Engineer: The target is pyrimidine (deoxy)nucleoside triphosphate pyrophosphohydrolase from Halolamina: MSRQFAVTQKAVLFGPERRLLLLENEAGVWELPGGQLHTGEQPVPGLQRAIRETTGLDASVDGPILNSAWEIDEGGAFAAVYRARSPTEQATLAGDHVRAVWLAPDEALERDLNSTQKRAIELAGDS

The starting nanobody, numbered sequentially along its chain, is: QVQLQESGGGLVQAGGSLRLSCTTSGFTPGDDALSWFRQAPGEEREFVGAIIPKFDGTYYADSVKGRFTISRDNAKNTFYLQMNSLKTEDTAVYYCAAGGLRIRRYRRPESYDYWGQGTQVTVSS

Computed backbone of the complex, before any changes:
């Protein structure tokens, strides 16, 4: 039987000052905003919902940058990363995230992100 | 019953390399954080690095970044610490540690439920 993948969507989310948003979760890990895609959702609305639920921001999604997949205990995880824009940097955190910071791309790359997220930031910063 | 066992420690000259192994049993460490810590005499345990499959990431203390690499082999329930360009200040007892899916502050020793007994690494000048 082929194993199934949980689908997570993330955004390199730029605010009006050319800074992108990073969130710190309860584990102390920094990551891009986003969340799991739910059954019955289309990708862009699902990503917008996840960003709103975790940050209170209304994002305009510009398009996909890259994706990756990896194994976990009982299956796999798939992540798709998008470029997106927010009209404001006024985030209100909810759920499992404990900090939010807006950073220029160079500063964001200094954080201890996984390689997929770093590559997505690099690609989004080149355009 | 969870057990962690380190191996591969020893004496090595500065500039050399060493690979530590941590074998886990009684627990499937797929999504859990797996970490290396070290402790020099008279000091508290210091974070060295972690692999956290849930976040698809490997994370390192600044003092070892670029020199140390963590990897794992799920089929063997083993994860590794490859240490290159070793310095005398890397001398310590190295411990592997494992925590659950709800890890808080993966860099803190208090966040981990399970520990190995440690393996001595000594770097001579």
């Amino acid at each position: 039987m082929s194993r199934q993948f949980a689908v997570t969507q993330k955004a390199v989310l730029f605010g009006p000052e050319r800074r992108l948003l990073l969130l710190e979760n309860e584990a102390g890990v920094w990551e891009l905003p986003g969340g799991q895609l739910h059954t019955g959702e289309q990708p862009v609305p699902g990503l917008q919902r996840a960003i709103r639920e975790t940050t209170g921001l209304d994002a305009s999604v510009d398009g996909p940058i890259l994706n990756s997949a990896w194994e976990i205990d009982e299956g796999g995880a798939f992540a798709a990363v998008y470029r997106a824009r927010s009209p404001t940097e006024q985030a209100t955190l909810a759920g499992d995230h404990v900090r939010a910071v807006w950073l220029a791309p160079d500063e964001a790359l200094e954080r201890d992100l996984n390689s997929t997220q770093k590559r997505a930031i690099e690609l989004a910063g080149d355009s | 019953q969870v057990q962690l066992q380190e191996s591969g420690g020893g004496l090595v000259q500065a500039g050399g390399s060493l690979r530590l192994s941590c074998t886990t049993s009684g627990f499937t460490p797929g999504d859990d954080a797996l970490s290396w810590f070290r402790q020099a005499p008279g000091e508290e345990r210091e974070f060295v690095g972690a692999i956290i499959p849930k976040f698809d990431g490997t994370y390192y203390a600044d003092s070892v970044k670029g020199r140390f690499t963590i990897s794992r082999d799920n089929a063997k329930n083993t994860f590794y610490l490859q240490m290159n360009s070793l310095k005398t200040e890397d001398t310590a007892v190295y411990y592997c540690a494992a925590g659950g899916l709800r890890i808080r502050r993966y860099r803190r020793p208090e966040s981990y439920d399970y520990w190995g007994q440690g393996t001595q690494v000594t770097v001579s000048s």

Analyst: Every structure and outcome here is a computed prediction, with no binding measurements behind it.

Engineer: What does R107→T do in the binder's CDR3?

Analyst: Predicted binding is about the same, so the starting design remains our reference, the best so far. R107 forms a salt bridge with target D112, while threonine makes no lasting contact. Binder D31 also loses some contacts with target D73. The salt bridge appears dispensable here.

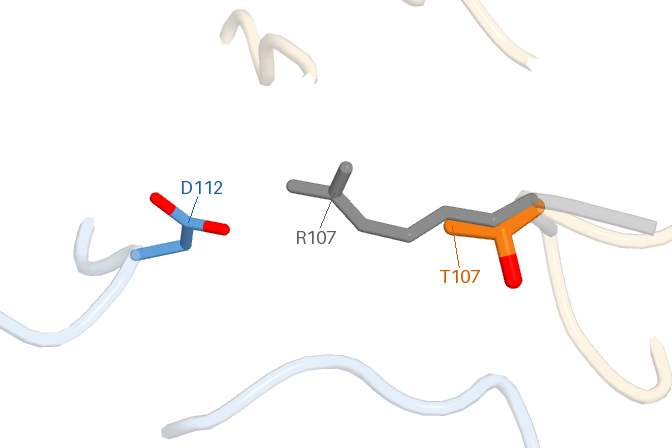
R107→T near target D112, with the old side chain gray, the new one orange and the target blue. The close-ups each come from a single predicted structure, whose polar contacts are dashed; only those that persist from model to model count as bonds in the text.

Engineer: What about F55→D in CDR2?

Analyst: That mutant is predicted to bind far more weakly. F55 rests against target A27 and V29, and its backbone hydrogen-bonds to target N114. With aspartate, the binder has no reliable placement. A short, charged side chain is probably a poor cover for that nonpolar patch.

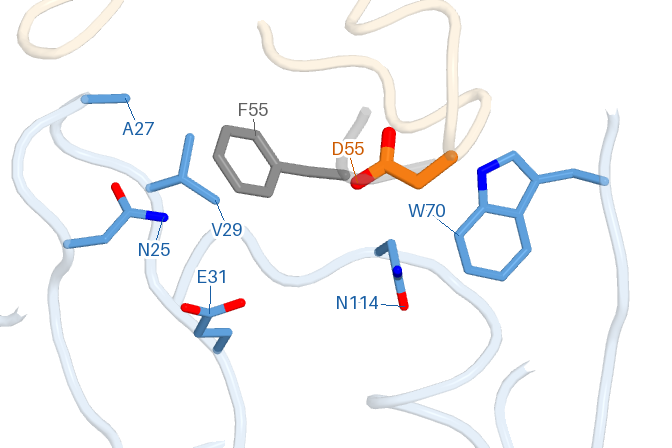
F55→D overlaid on the reference pose, with target N25, A27, V29, E31, W70 and N114.

Engineer: And F55→Y at the same position?

Analyst: It is predicted to bind more tightly and becomes the reference. Tyrosine keeps the contact with target V29 and the backbone bond to N114, gives up the A27 contact, and adds a hydrogen bond to target N25. The likely advantage is a ring that still covers the valine while its hydroxyl reaches a polar partner.

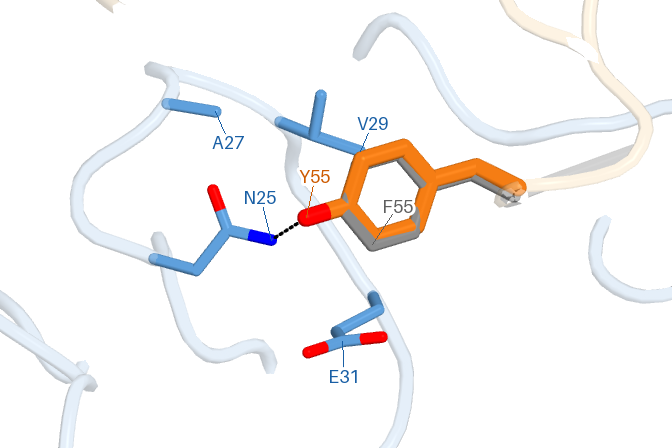
F55→Y with target N25, A27, V29 and E31.

Engineer: How does Y59→T, also in CDR2, compare?

Analyst: Modelled binding is much weaker. Y59 lies against D112 in a target loop, and the threonine mutant has no dependable binding arrangement. Threonine retains a hydroxyl, but presumably lacks the reach and broad face of the ring.

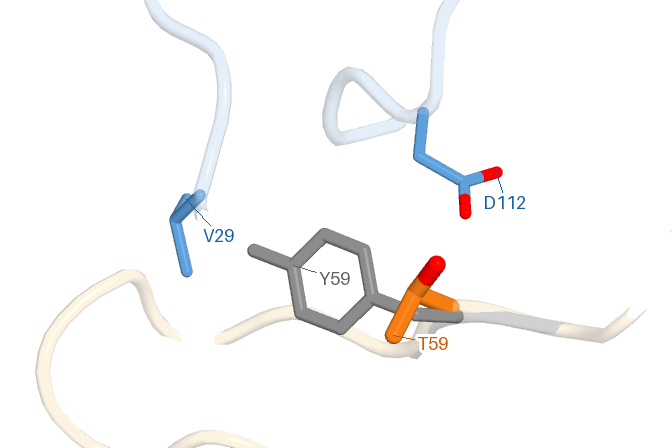
Y59→T overlaid on the reference pose, with target V29 and D112.

Engineer: What happens with D56→L in that same binder loop?

Analyst: The prediction is far weaker binding. D56 sits against W70 on a target strand, and with leucine the complex cannot be placed with confidence. Leucine might seem a natural neighbor for tryptophan, but this site may need a polar group, or have little room for two methyls.

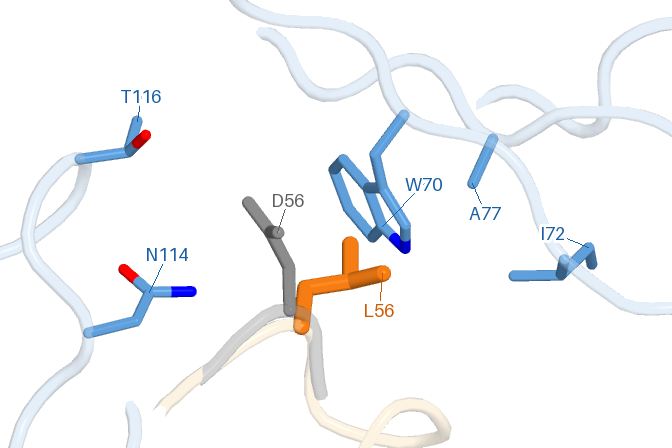
D56→L overlaid on the reference pose, with target W70, I72, A77, N114 and T116.

Engineer: Over in CDR3, what does Y106→V do?

Analyst: It is predicted to bind more weakly. Y106 makes a backbone-to-backbone hydrogen bond with target A27, lies across target G28 and V29, and hydrogen-bonds to target D112. Valine keeps the backbone bond and leans on A27, but loses the rest. Glycine leaves a strand's backbone exposed, which may suit a flat ring better than a short, branched group.

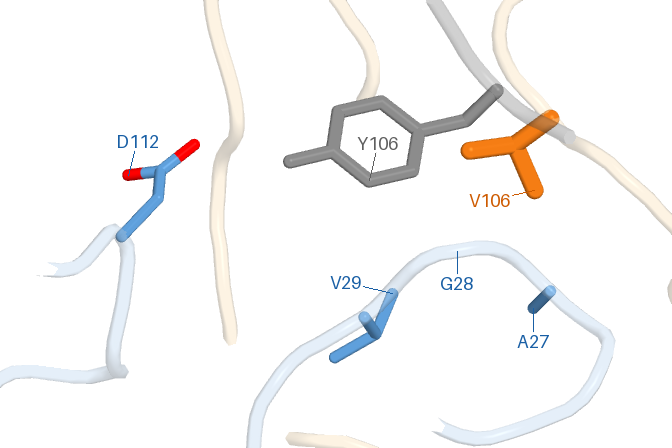
Y106→V with target A27, G28, V29 and D112.

Engineer: And Y106→L?

Analyst: Here the predicted weakening is large. Of tyrosine's contacts, only the backbone bond to target A27 survives, and binder K65 also loses its salt bridge to target D112. Leucine is longer than valine, so added nonpolar reach does not seem to replace the ring.

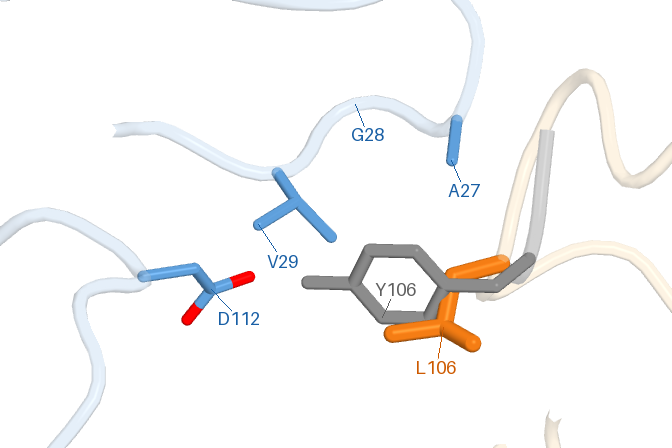
Y106→L with target A27, G28, V29 and D112.

Engineer: What about D31→N in CDR1 together with D56→W?

Analyst: The pair is predicted to bind far more weakly. In the reference, D31 is near the like-charged target D73, and D56 touches target W70. The mutant has no trustworthy pose. Asparagine could ease the repulsion while tryptophan could crowd its site, but their effects cannot be separated.

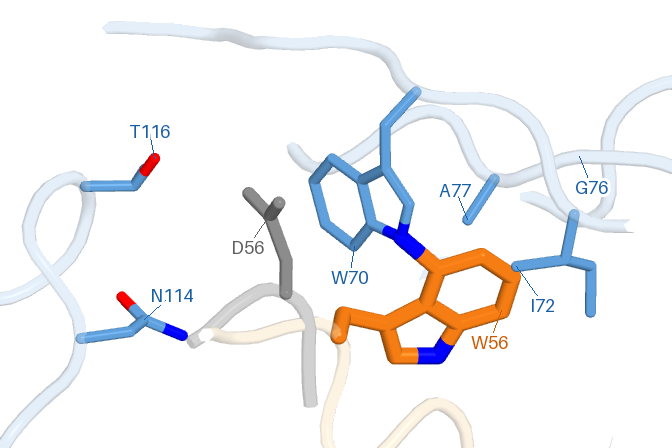
D56→W with target W70, I72, G76, A77, N114 and T116.

Engineer: How does Y55→F combined with Y106→I fare?

Analyst: Much weaker binding is expected, and the binder's placement is uncertain. Phenylalanine lacks the hydroxyl for bonding to target N25, and isoleucine removes the ring over target G28 and V29. The single mutants at these positions suggest that both changes could contribute.

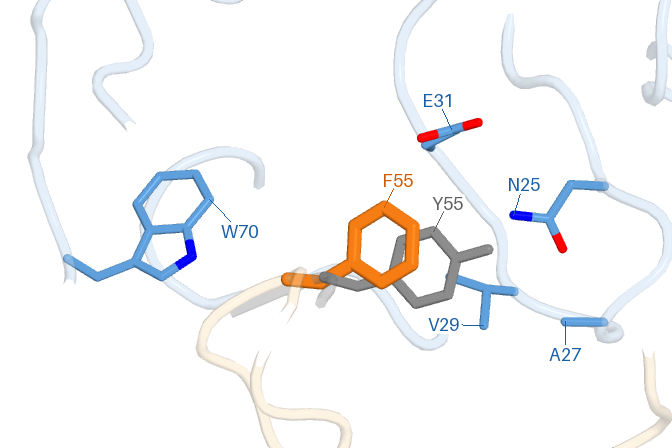
Y55→F overlaid on the reference pose, with target N25, A27, V29, E31 and W70.

Engineer: What about D32→G in CDR1 with I103→R in CDR3?

Analyst: This mutant is predicted to bind more tightly, so both mutations join Y55 in the reference. Position 32 has no steady contact before or after. I103 rests on target A27, whereas R103 only grazes target E26. Elsewhere, binder L101 now meets target A27, binder T28 meets target D73, and binder K54 gains a backbone hydrogen bond to target W70.

Losing a negative charge and adding a positive one may suit this acidic surface, and glycine may let CDR1 settle differently. Neither mutation can be credited alone.

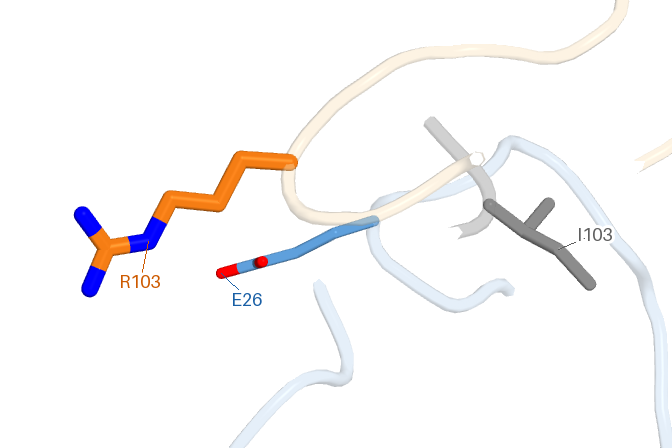
I103→R near target E26, with the old binder overlaid on the new pose.

Engineer: From that reference, what does D56→N do?

Analyst: Predicted binding is essentially unchanged, and the reference keeps D56. Asparagine sits against target W70 just as aspartate does. Taken with the leucine result, this suggests that a compact polar side chain matters more than the charge.

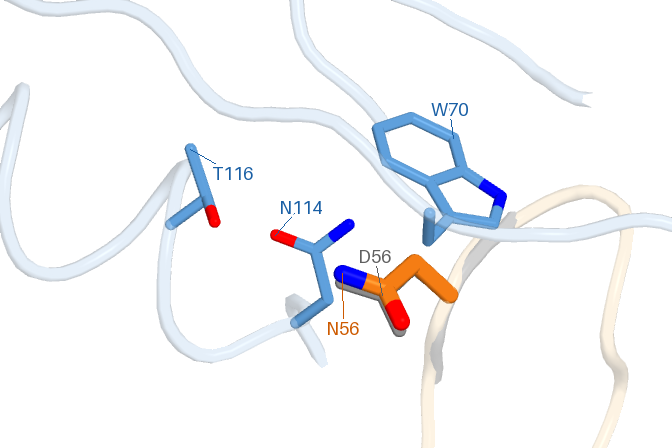
D56→N with target W70, N114 and T116.

Engineer: And G30→D in CDR1 with Y106→I?

Analyst: Together they are predicted to bind more weakly. G30 bonds through its backbone to target D73. Aspartate touches target I72, D73 and E74 and hydrogen-bonds to the backbone of the last two, but brings its negative charge close to theirs. I106 keeps the bond to target A27 and the V29 contact, losing G28.

Binder P29 gains a contact and binder R72 a salt bridge with target D73, while the K54 and L101 contacts disappear. Repulsion, the missing ring or both may outweigh the additions.

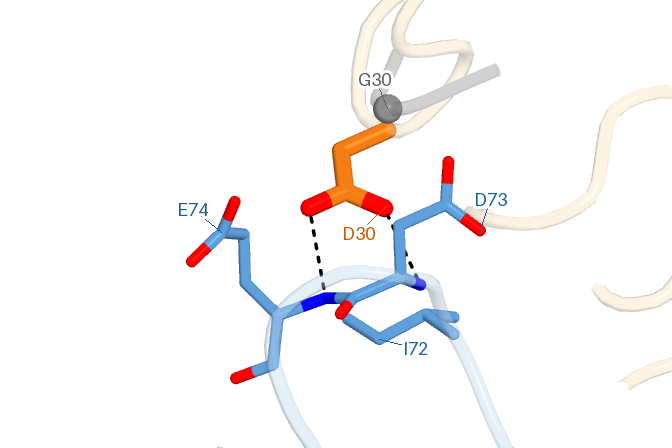
G30→D with target I72, D73 and E74.

Engineer: What comes of P29→L in CDR1?

Analyst: Modelled binding stays about level, so the reference stands. Proline only brushes target D73, while leucine makes a backbone hydrogen bond to it, plausibly using the amide hydrogen that proline lacks. Binder R72 gains a salt bridge to D73 too, but binder K54 loses its bond to target W70. These changes may offset each other.

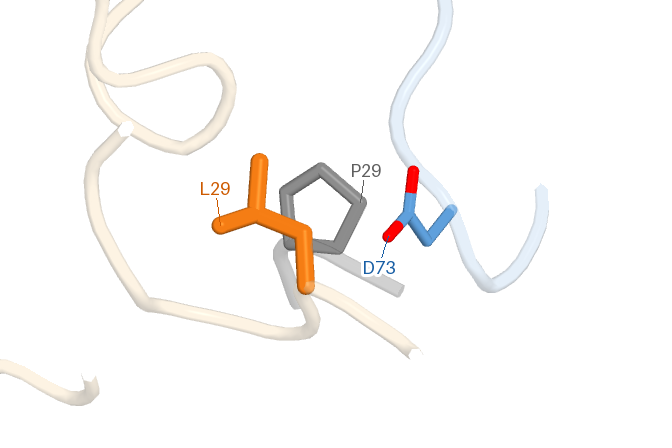
P29→L with target D73.

Engineer: How about D56→N with Y106→I?

Analyst: Weaker binding is predicted. N56 still meets target W70, and I106 keeps the backbone bond to target A27 and the V29 contact. However, it no longer covers target G28, and binder L101 comes away from A27. Since D56→N alone makes little difference, isoleucine is the likelier cause.

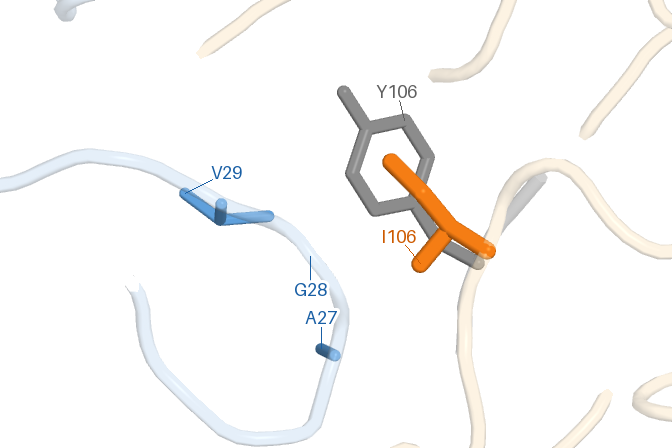
Y106→I with target A27, G28 and V29.

Engineer: And P29→F with Y106→F?

Analyst: That combination is predicted to bind more tightly and becomes the reference. F29 forms a backbone hydrogen bond to target D73, which proline scarcely reaches. F106 preserves tyrosine's bond to target A27 and its cover over G28 and V29, so the hydroxyl appears unnecessary. Binder P53 gains a contact with target I72, while binder K54 and K65 lose their links to target W70 and D112, respectively.

Leucine at 29 makes the same backbone bond without a gain, so the contacts do not fully explain this result, and neither mutation is isolated.

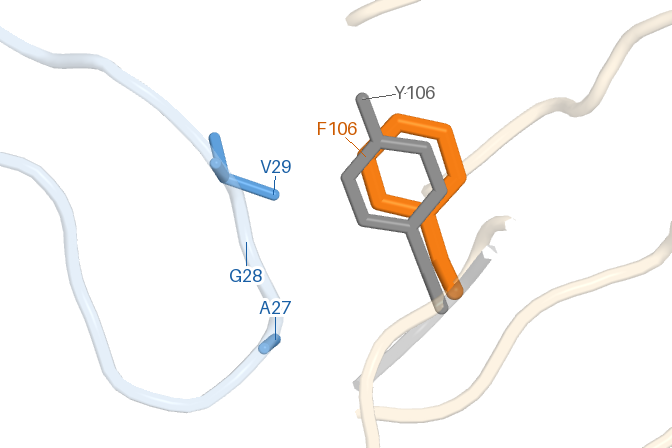
Y106→F with target A27, G28 and V29.

Engineer: What does F106→E do?

Analyst: It is predicted to bind far more weakly. F106 bonds to target A27 and covers G28 and V29, whereas the glutamate mutant has no credible pose. Replacing the ring with a flexible, negative side chain probably sacrifices that packing and may repel nearby target acids.

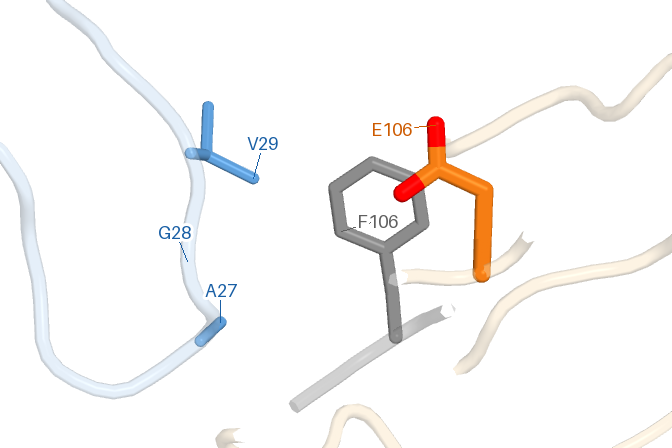
F106→E with target A27, G28 and V29.

Engineer: Which design comes out best overall?

Analyst: The one carrying P29→F, D32→G, F55→Y, I103→R and Y106→F, which is predicted to bind far more tightly than the start. Its sequence is: QVQLQESGGGLVQAGGSLRLSCTTSGFTFGDGALSWFRQAPGEEREFVGAIIPKYDGTYYADSVKGRFTISRDNAKNTFYLQMNSLKTEDTAVYYCAAGGLRRRRFRRPESYDYWGQGTQVTVSS

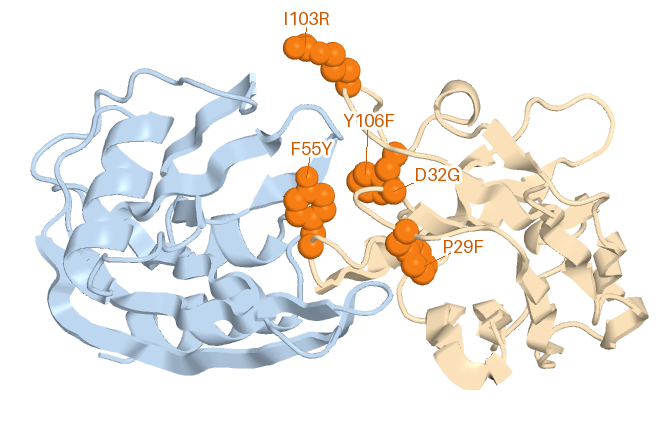
The final complex, with the target pale blue, the binder pale orange and side chains that differ from the start as orange spheres.

Engineer: So what does this target want from a binder?

Analyst: The predictions favor aromatic rings at binder positions 55, 59 and 106. Tyrosine at 55 covers target V29 and bonds to N25, tyrosine at 59 lies against target D112, and phenylalanine or tyrosine at 106 spans target G28 and V29. At binder position 56, they favor aspartate or asparagine beside target W70.

Backbone hydrogen bonds support those side chains, from binder 29 and 30 to target D73, 53 to W70, 55 and 56 to N114, and 106 to A27. In the final model, binder R103, R105 and R107 pair with target E26, E24 and D112, although R107 appears replaceable in the starting design.

The predictions disfavor acids at binder 55 or 106, branched aliphatic residues at 106, threonine at 59 and leucine at 56. Tryptophan at 56 and aspartate at 30 also look risky, though each appears only alongside another mutation.